# Design review: a nanobody against a bacterial MarR family regulator

The target was a bacterial DNA-binding transcriptional regulator of the MarR family.

Target sequence: MGETTAPTPITQPTETRWLDDVEMRAWRSYVETQADLNTAIEADLRPTGLSLGDYQVLVFLSEAPDQRLRMCDLADDLQLSPSGLTRRLDGIVRRGWVERVGSDDDRRVMLAALTPEGRATLECAAPTHVDSVRRRLVDLLDEDELATLATIFDKVRTALDDA

Starting nanobody, numbered sequentially along the chain: QVQLQESGGGLVQAGGSLRLSCAAAGRTSRFRSMGWFRQAPGKEREFVGTMYLSDGYTYYADSVKGRFIISRDNAKNTVYLQMNSLKPEDTAVYYCAAIVRYGLSPFRYDYWGQGTQVTVSS

Modelled complex:
């Protein structure tokens, strides 16, 4: 009679190469830290009255010509579907930070435009968001660590681009 | 490391033309847009125009619409600014800039060149 052992390793009907302990620790560290970091940054931003999604809309528009973009460009920048962008914008428009405007050149093209109030709101919130990113990530790392982090994700990004 | 390098600036008479180049080196495949800003002495830097690299759509400041044209050469990772019908008011240092997603600081592109001087004489 044998003793109870750890669960039988999963057989590999398709030659799966399961992660070893080192590989799994790296994977979990990335996934859990990314999630925890986003949660912390969102919480830090809350007192400004902006969600992270709101902030991203406003900052992308701030970098756009005359602070306006085609809806399709904004959706692509935010990685949102058209309906997802509409939902994100409805609240922002109600608060007076963004307005929808028609293009002078083509009535069927809609632009999202940053209003003066939206610009002011973004400028007030930006120091808080930058300080959050510094405190939660950047200032914890020295120059060599920052360079290594960038190199690691550059490798992954290059492989994704080549696929 | 991403580096942007402008070239093609110089002295030109009003009504003339000049073409600026911005060569990008390093990891450029994730750029969403590349564009141009300019700064005249004693003035704030202002937007000139940008190109979204996915489909080549261009945006221009009103002050340059119809006179300036942005184009690209994907094989050389280079974006151009063709400046036509130049006016003395176009005199400035011209900067190339690029943006990736997930902006943090408002009114800033992620990568900037060192600038190239354009001087338009009357």
């Amino acid at each position: 009679m044998g003793e109870t052992t750890a669960p039988t390793p999963i057989t590999q009907p398709t030659e799966t190469r399961w992660l070893d302990d080192v590989e799994m620790r790296a994977w979990r560290s990335y996934v859990e830290t990314q999630a925890d970091l986003n949660t912390a940054i969102e919480a830090d931003l809350r007192p400004t009255g902006l969600s992270l999604g709101d902030y991203q809309v406003l900052v992308f528009l701030s970098e756009a010509p005359d602070q306006r973009l085609r809806m399709c460009d904004l959706a692509d920048d935010l990685q949102l579907s058209p309906s997802g962008l509409t939902r994100r914008l409805d609240g922002i428009v109600r608060r007076g930070w963004v307005e929808r405007v028609g293009s002078d050149d083509d009535r069927r093209v809609m632009l999202a435009a940053l209003t003066p109030e939206g610009r002011a709101t973004l400028e007030c919130a930006a120091p808080t968001h930058v300080d959050s990113v510094r405190r939660r990530l950047v200032d914890l790392l020295d120059e060599d660590e920052l360079a290594t982090l960038a190199t690691i994700f550059d490798k992954v990004r290059t492989a994704l681009d080549d696929a | 490391q991403v580096q942007l390098q402008e070239s093609g600036g110089g002295l030109v008479q009003a009504g003339g033309s000049l073409r600026l180049s911005c060569a990008a080196a390093g990891r450029t495949s994730r750029f969403r847009s590349m564009g141009w800003f300019r700064q005249a002495p004693g003035k704030e830097r202002e937007f000139v125009g940008t190109m979204y690299l996915s489909d080549g759509y261009t945006y221009y400041a009103d002050s340059v619409k119809g006179r300036f044209i942005i184009s690209r050469d994907n094989a050389k990772n280079t974006v151009y600014l063709q400046m036509n019908s130049l006016k003395p008011e176009d005199t400035a240092v011209y900067y190339c800039a690029a943006i990736v997603r997930y902006g943090l600081s408002p009114f800033r592109y992620d990568y900037w060149g060192q600038g190239t001087q354009v001087t338009v004489s009357s």

All structures and effects on binding below were computed, not measured, and each verdict reflects how a predicted interface was scored.

## CDR2 beside target R70

The first design made the swap Y57D in the binder's CDR2, where the tyrosine had rested against target R70. Predicted binding was reduced, and the complex could not be modelled with confidence. Aspartate might seem a natural partner for arginine, but its short side chain probably could not replace the broad surface of the ring.

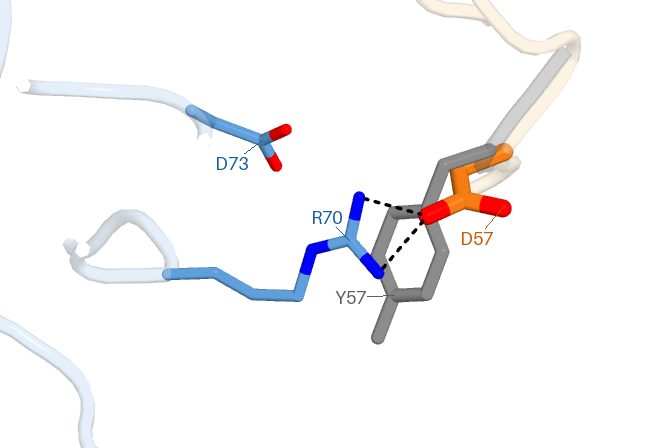
Y57D near target R70 and D73, with the old side chain in gray, the new one in orange and target residues in blue. Dashes in these pictures mark polar contacts in a single prediction; the text counts only contacts that most of the models share.

Y57L exchanged the same ring on target R70 for a branched hydrophobic side chain. This design was inferior by the score and had no reliable placement on the target. With both aspartate and leucine falling short, the position seemed to favor a flat aromatic face for the arginine to lie against.

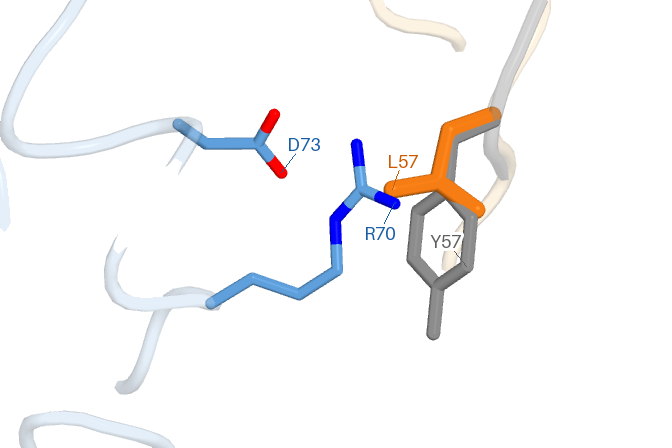
Y57L, laid onto the earlier design's pose, with target R70 and D73.

## The CDR3 tip and the target helices

L104G removed a CDR3 side chain that had nestled against target H129, V130 and V133 while its backbone hydrogen-bonded to target Y55. Predicted affinity decreased, and the binding mode became uncertain. Glycine likely left this largely hydrophobic helical patch uncovered and made the loop more flexible.

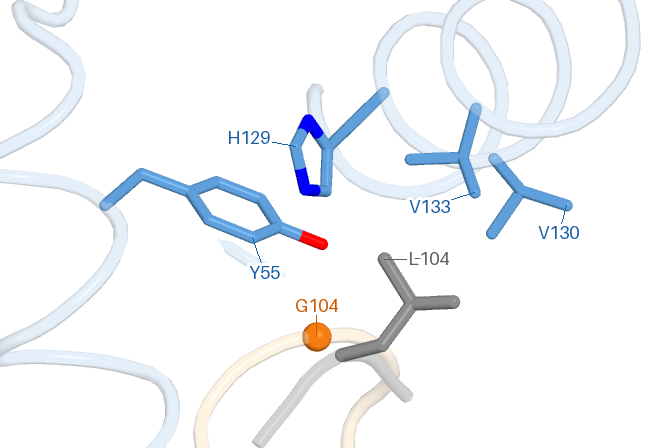
L104G with target Y55, H129, V130 and V133.

The next design combined L104G with S105R, removing the same leucine and replacing a serine that had only grazed target V59, E63 and V130. It was inferior to the parent sequence by the score, and no dependable pose emerged. Arginine could in principle pair with target E63, but it did not make up for the missing leucine. Its own effect was not isolated.

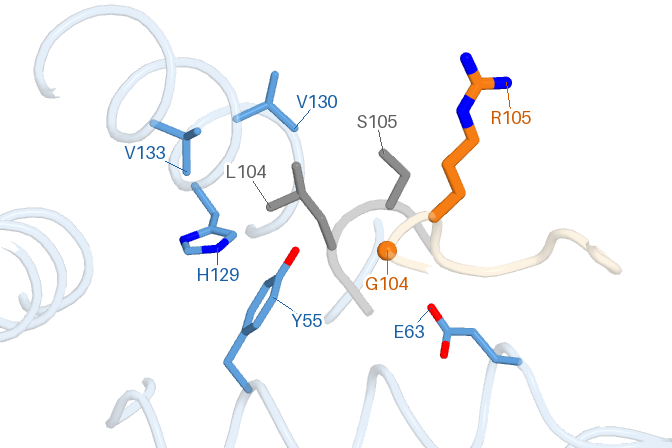
L104G and S105R with target Y55, E63, H129, V130 and V133.

## Around the target's P65 loop

Y59F deleted a hydroxyl in CDR2. The tyrosine had lain against target P65, L69 and R70, with hydrogen bonds to target D73 and the backbone of R70. Predicted binding was reduced, so the starting nanobody remained the parent sequence. The variant could not be placed confidently despite keeping the ring, which suggested that the hydroxyl's hydrogen bonds helped position CDR2.

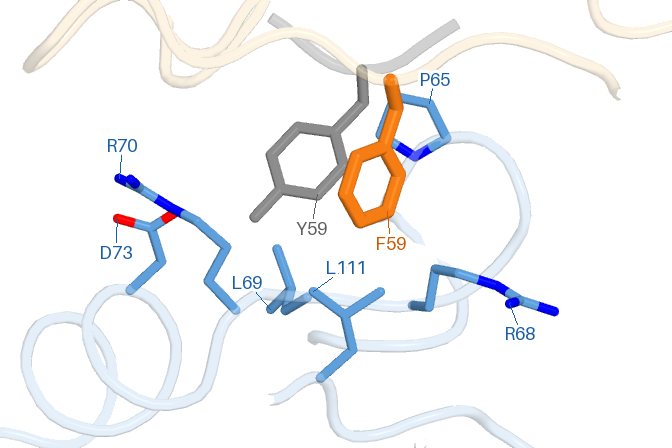
Y59F with target P65, R68, L69, R70, D73 and L111.

At the base of CDR3, I99F replaced an isoleucine in contact with target E63. Predicted affinity increased, and this design became the parent sequence. The phenylalanine sat against target P65, and proline's flat, nonpolar ring plausibly suited it better than a glutamate had suited isoleucine. Elsewhere, binder Y59 gained contact with target R68 while losing L69 and its hydrogen bond to the R70 backbone, and binder L104 lost contact with target H129.

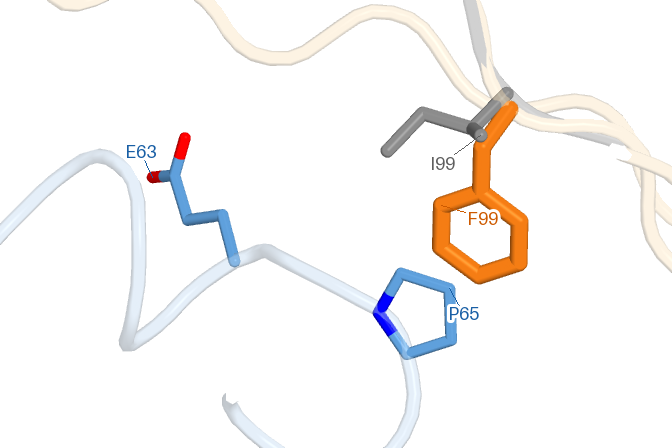
I99F with target E63 and P65, the old binder laid onto the new pose.

## Along the CDR3 loop

L104F enlarged the leucine at the loop's tip, which in this comparison's model of the parent sequence only brushed target F60. Predicted binding was essentially unchanged, and the swap was not kept. The pose shifted, leaving the phenylalanine in marginal contact with target Q79. A larger hydrophobic residue appeared to be tolerated without adding anything.

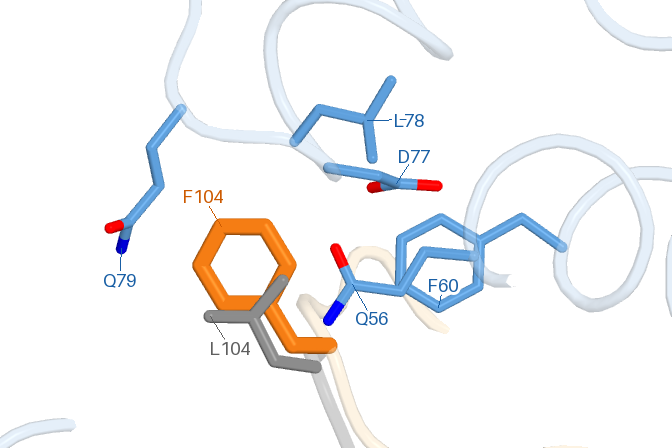
L104F with target Q56, F60, D77, L78 and Q79.

Further along CDR3, R108Y replaced an arginine that had leaned on target E63. The design was superior by the score, and R108Y joined I99F in the parent sequence. The tyrosine made no consistent contact with the target, although neighboring binder F107 gained one with target A126. The benefit may have come indirectly through the loop's shape, since the tyrosine's own contacts did not explain it.

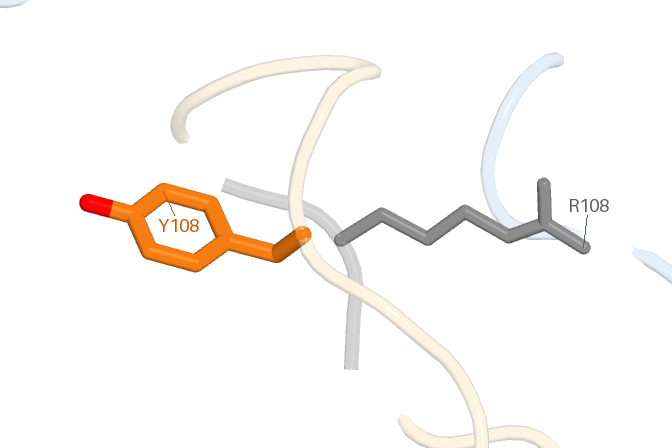
R108Y, the old binder laid onto the new pose, with no target residue close enough to be drawn.

## The target surface from A64 to L69

One design paired Y52L in CDR2 with F99Y in CDR3. Binder Y52 had touched target L69, and binder F99 had covered target A64 and P65. Predicted affinity decreased, and neither swap was retained.

The leucine only skimmed target R70 and D73, while the new tyrosine kept both of the phenylalanine's contacts and added target E63. Binder R30 also came close to target R157, another positive charge. The cost could have come from lost packing at position 52 or from a hydroxyl in a snug site at position 99, and the pair could not separate these explanations.

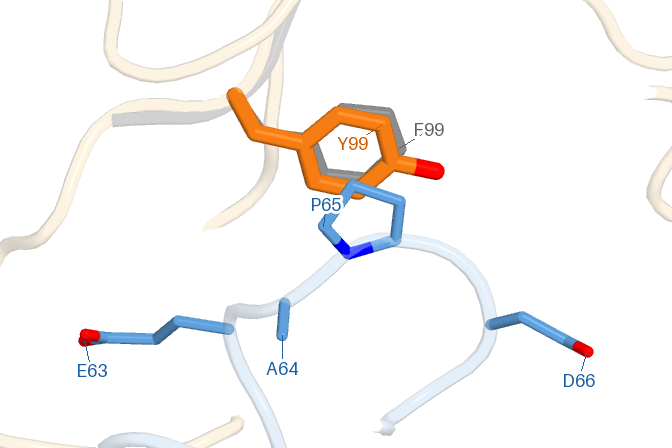
F99Y with target E63, A64, P65 and D66.

## Positions 103 and 104 in CDR3

L104V shortened the leucine, which in the current parent sequence contacted target V130 and V133 and hydrogen-bonded through its backbone to target Y55. By the score, the result was inferior. Valine preserved the backbone bond but lost both hydrophobic contacts. Taken with the glycine and phenylalanine variants, this suggested that the position needed a nonpolar side chain with at least leucine's reach.

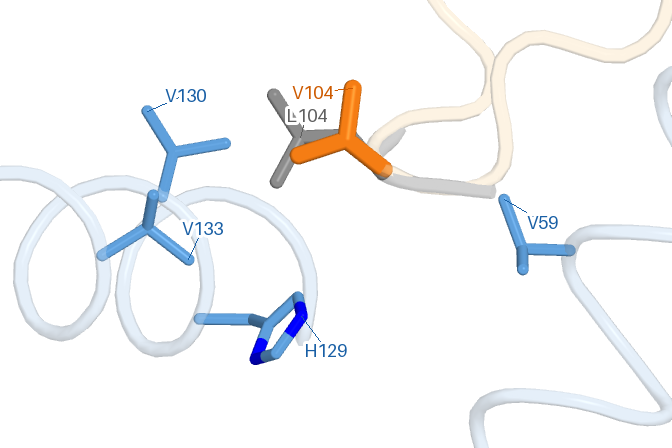
L104V with target V59, H129, V130 and V133.

G103K put a long, charged side chain on a glycine whose backbone had hydrogen-bonded to target E63. Predicted binding was sharply reduced, and glycine stayed.

The lysine formed a salt bridge with target D76 and touched target Q79, but the pose shifted. Binder Y52 moved from target L69 to R70, binder F99 lost target A64, and binder R101 lost target F60. A new salt bridge from binder R30 to target D161 and a contact from binder F47 to target P65 did not compensate. The turn probably had no room for lysine in its original position, so the added charge pairs came at the expense of overall fit.

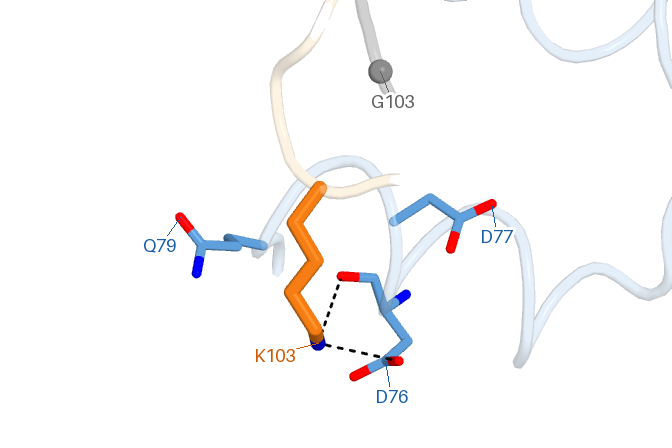
G103K with target D76, D77 and Q79, the old binder laid onto the new pose.

## CDR1 and the neighboring part of CDR2

F31L in CDR1 came together with Y52A in CDR2. Binder F31 had no stable contact with the target, while binder Y52 lay against target L69. Predicted binding was improved, and both swaps entered the parent sequence.

The leucine likewise had no regular partner, and the alanine made only glancing contact with target R70 and D73. Binder R27 gained a salt bridge with target D154, and binder Y59 traded a hydrogen bond to the backbone of target P65 for one to target R68. Removing bulk may have let the loops settle differently. Neither swap could be credited alone, particularly as the earlier pair containing Y52L had gone the other way.

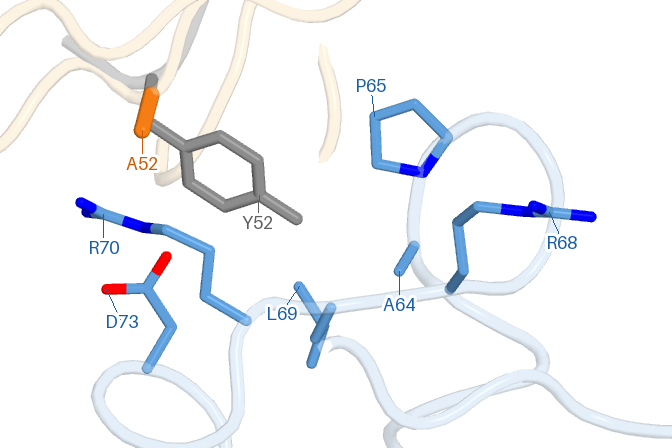
Y52A with target A64, P65, R68, L69, R70 and D73.

R30K altered the CDR1 arginine that sat near target R157. Predicted affinity stayed about level, and the parent sequence was retained. Lysine remained close to the same positive charge, while binder Y59 picked up a contact with target L111. Because the swap conserved the charge, any repulsion presumably persisted.

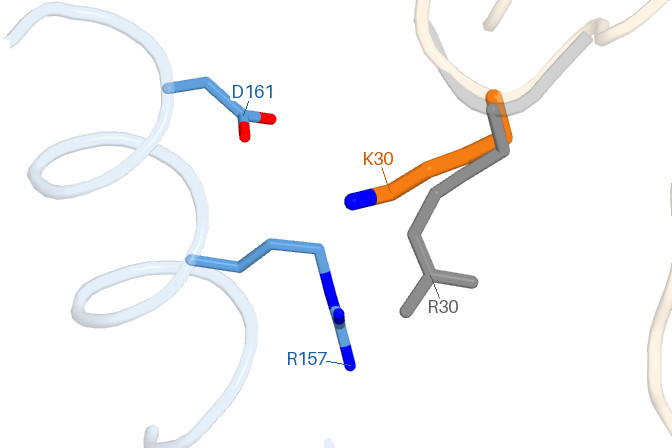
R30K with target R157 and D161.

R27K made the same exchange at the CDR1 arginine that formed a salt bridge with target D154. The design was comparable by the score and was not carried forward. Lysine made no lasting contact with the target, and binder Y59 again reached target L111. The salt bridge therefore seemed to contribute little, unless the added contact offset its loss.

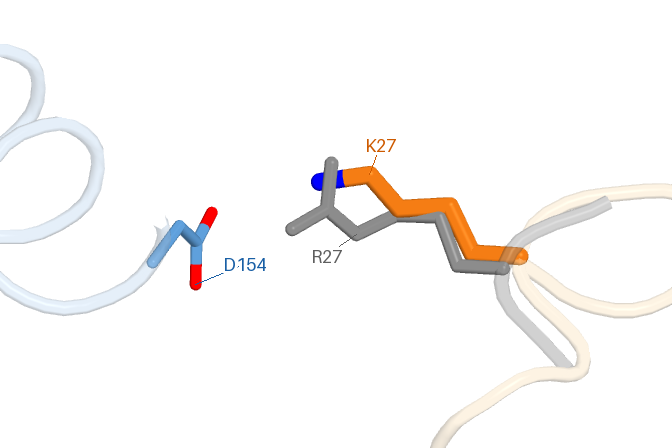
R27K with target D154.

## Target charges at E63, R70 and D77

D55E lengthened the CDR2 aspartate that paired with target R70, and in the same design G103S added a small side chain to the glycine hydrogen-bonded to target E63. Predicted affinity decreased greatly, and no trustworthy complex was obtained. The earlier result with G103K made the loss of glycine the likelier cause, through crowding or backbone strain. The longer acid could also have upset the salt bridge, however, and neither swap was tested alone.

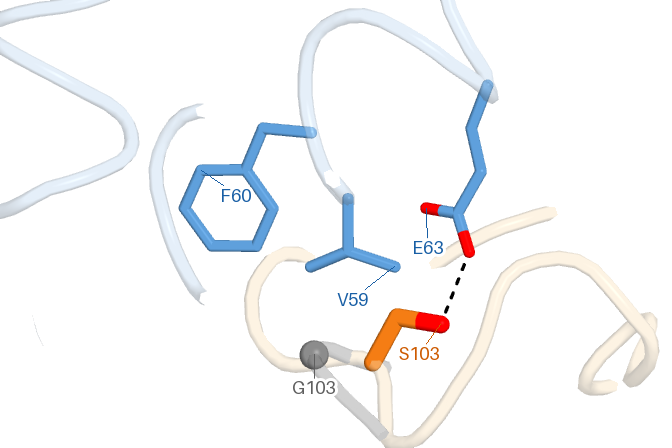
G103S with target V59, F60 and E63.

R101Y replaced a CDR3 arginine that had stretched across target F60, E63, L69 and D77 and formed a salt bridge with D77. The design was inferior by the score and was set aside. Tyrosine touched the same residues but could not form the salt bridge, and binder S33 lost its contact with target P65. Filling the space was apparently not enough without the positive charge.

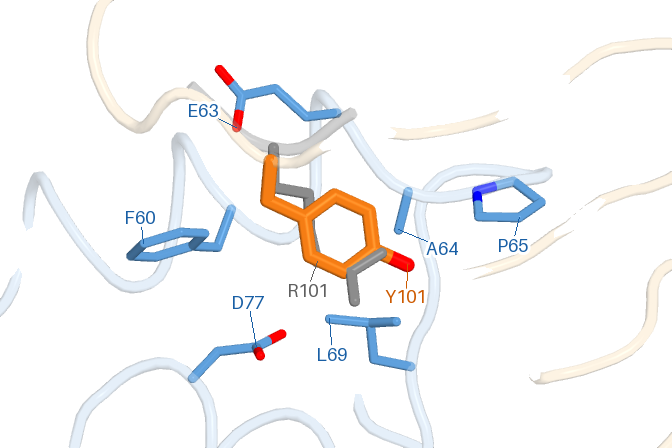
R101Y with target F60, E63, A64, P65, L69 and D77.

## The interface as a whole

The best design overall carried F31L, Y52A, I99F and R108Y. It was far superior to the starting nanobody by the score, although its predicted interface was only moderately confident.

Final sequence: QVQLQESGGGLVQAGGSLRLSCAAAGRTSRLRSMGWFRQAPGKEREFVGTMALSDGYTYYADSVKGRFIISRDNAKNTVYLQMNSLKPEDTAVYYCAAFVRYGLSPFYYDYWGQGTQVTVSS

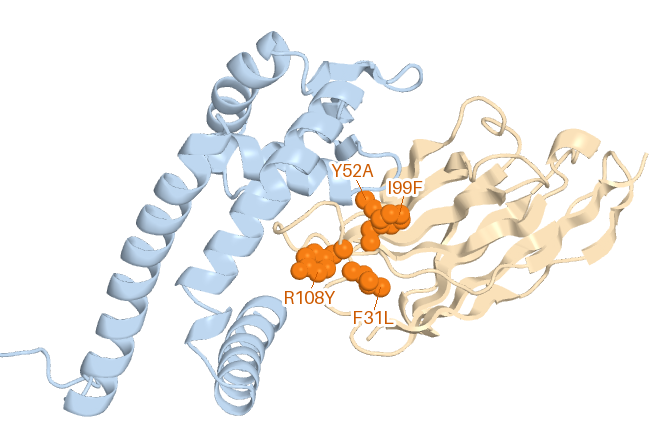
The whole final complex, with the target in pale blue, the binder in pale orange and the side chains that differ from the start as orange spheres.

The predictions favored a binder anchored through CDR3. They preferred phenylalanine at position 99 against target A64 and P65, arginine at 101 paired with target D77, glycine at 103 beside target E63, and a hydrophobic residue at least as large as leucine at 104, where leucine reached target V130 and V133. Binder P106 and F107 covered the helix around target E123 and A126 but were never varied. Tyrosine at 108 seemed to help indirectly.

In CDR2, the predictions favored an aromatic ring at 57 against target R70 and a tyrosine, with its hydroxyl, at 59. Alanine at 52 was supported only together with leucine at 31, and aspartate remained the safer choice at 55. The CDR1 positions 27 and 30 accepted either arginine or lysine.

By the same predictions, the changes to avoid were adding a side chain at 103, shrinking 104, and removing the charge at 101, the ring at 57 or the hydroxyl at 59. New salt bridges were a poor trade when they displaced the packing already in place.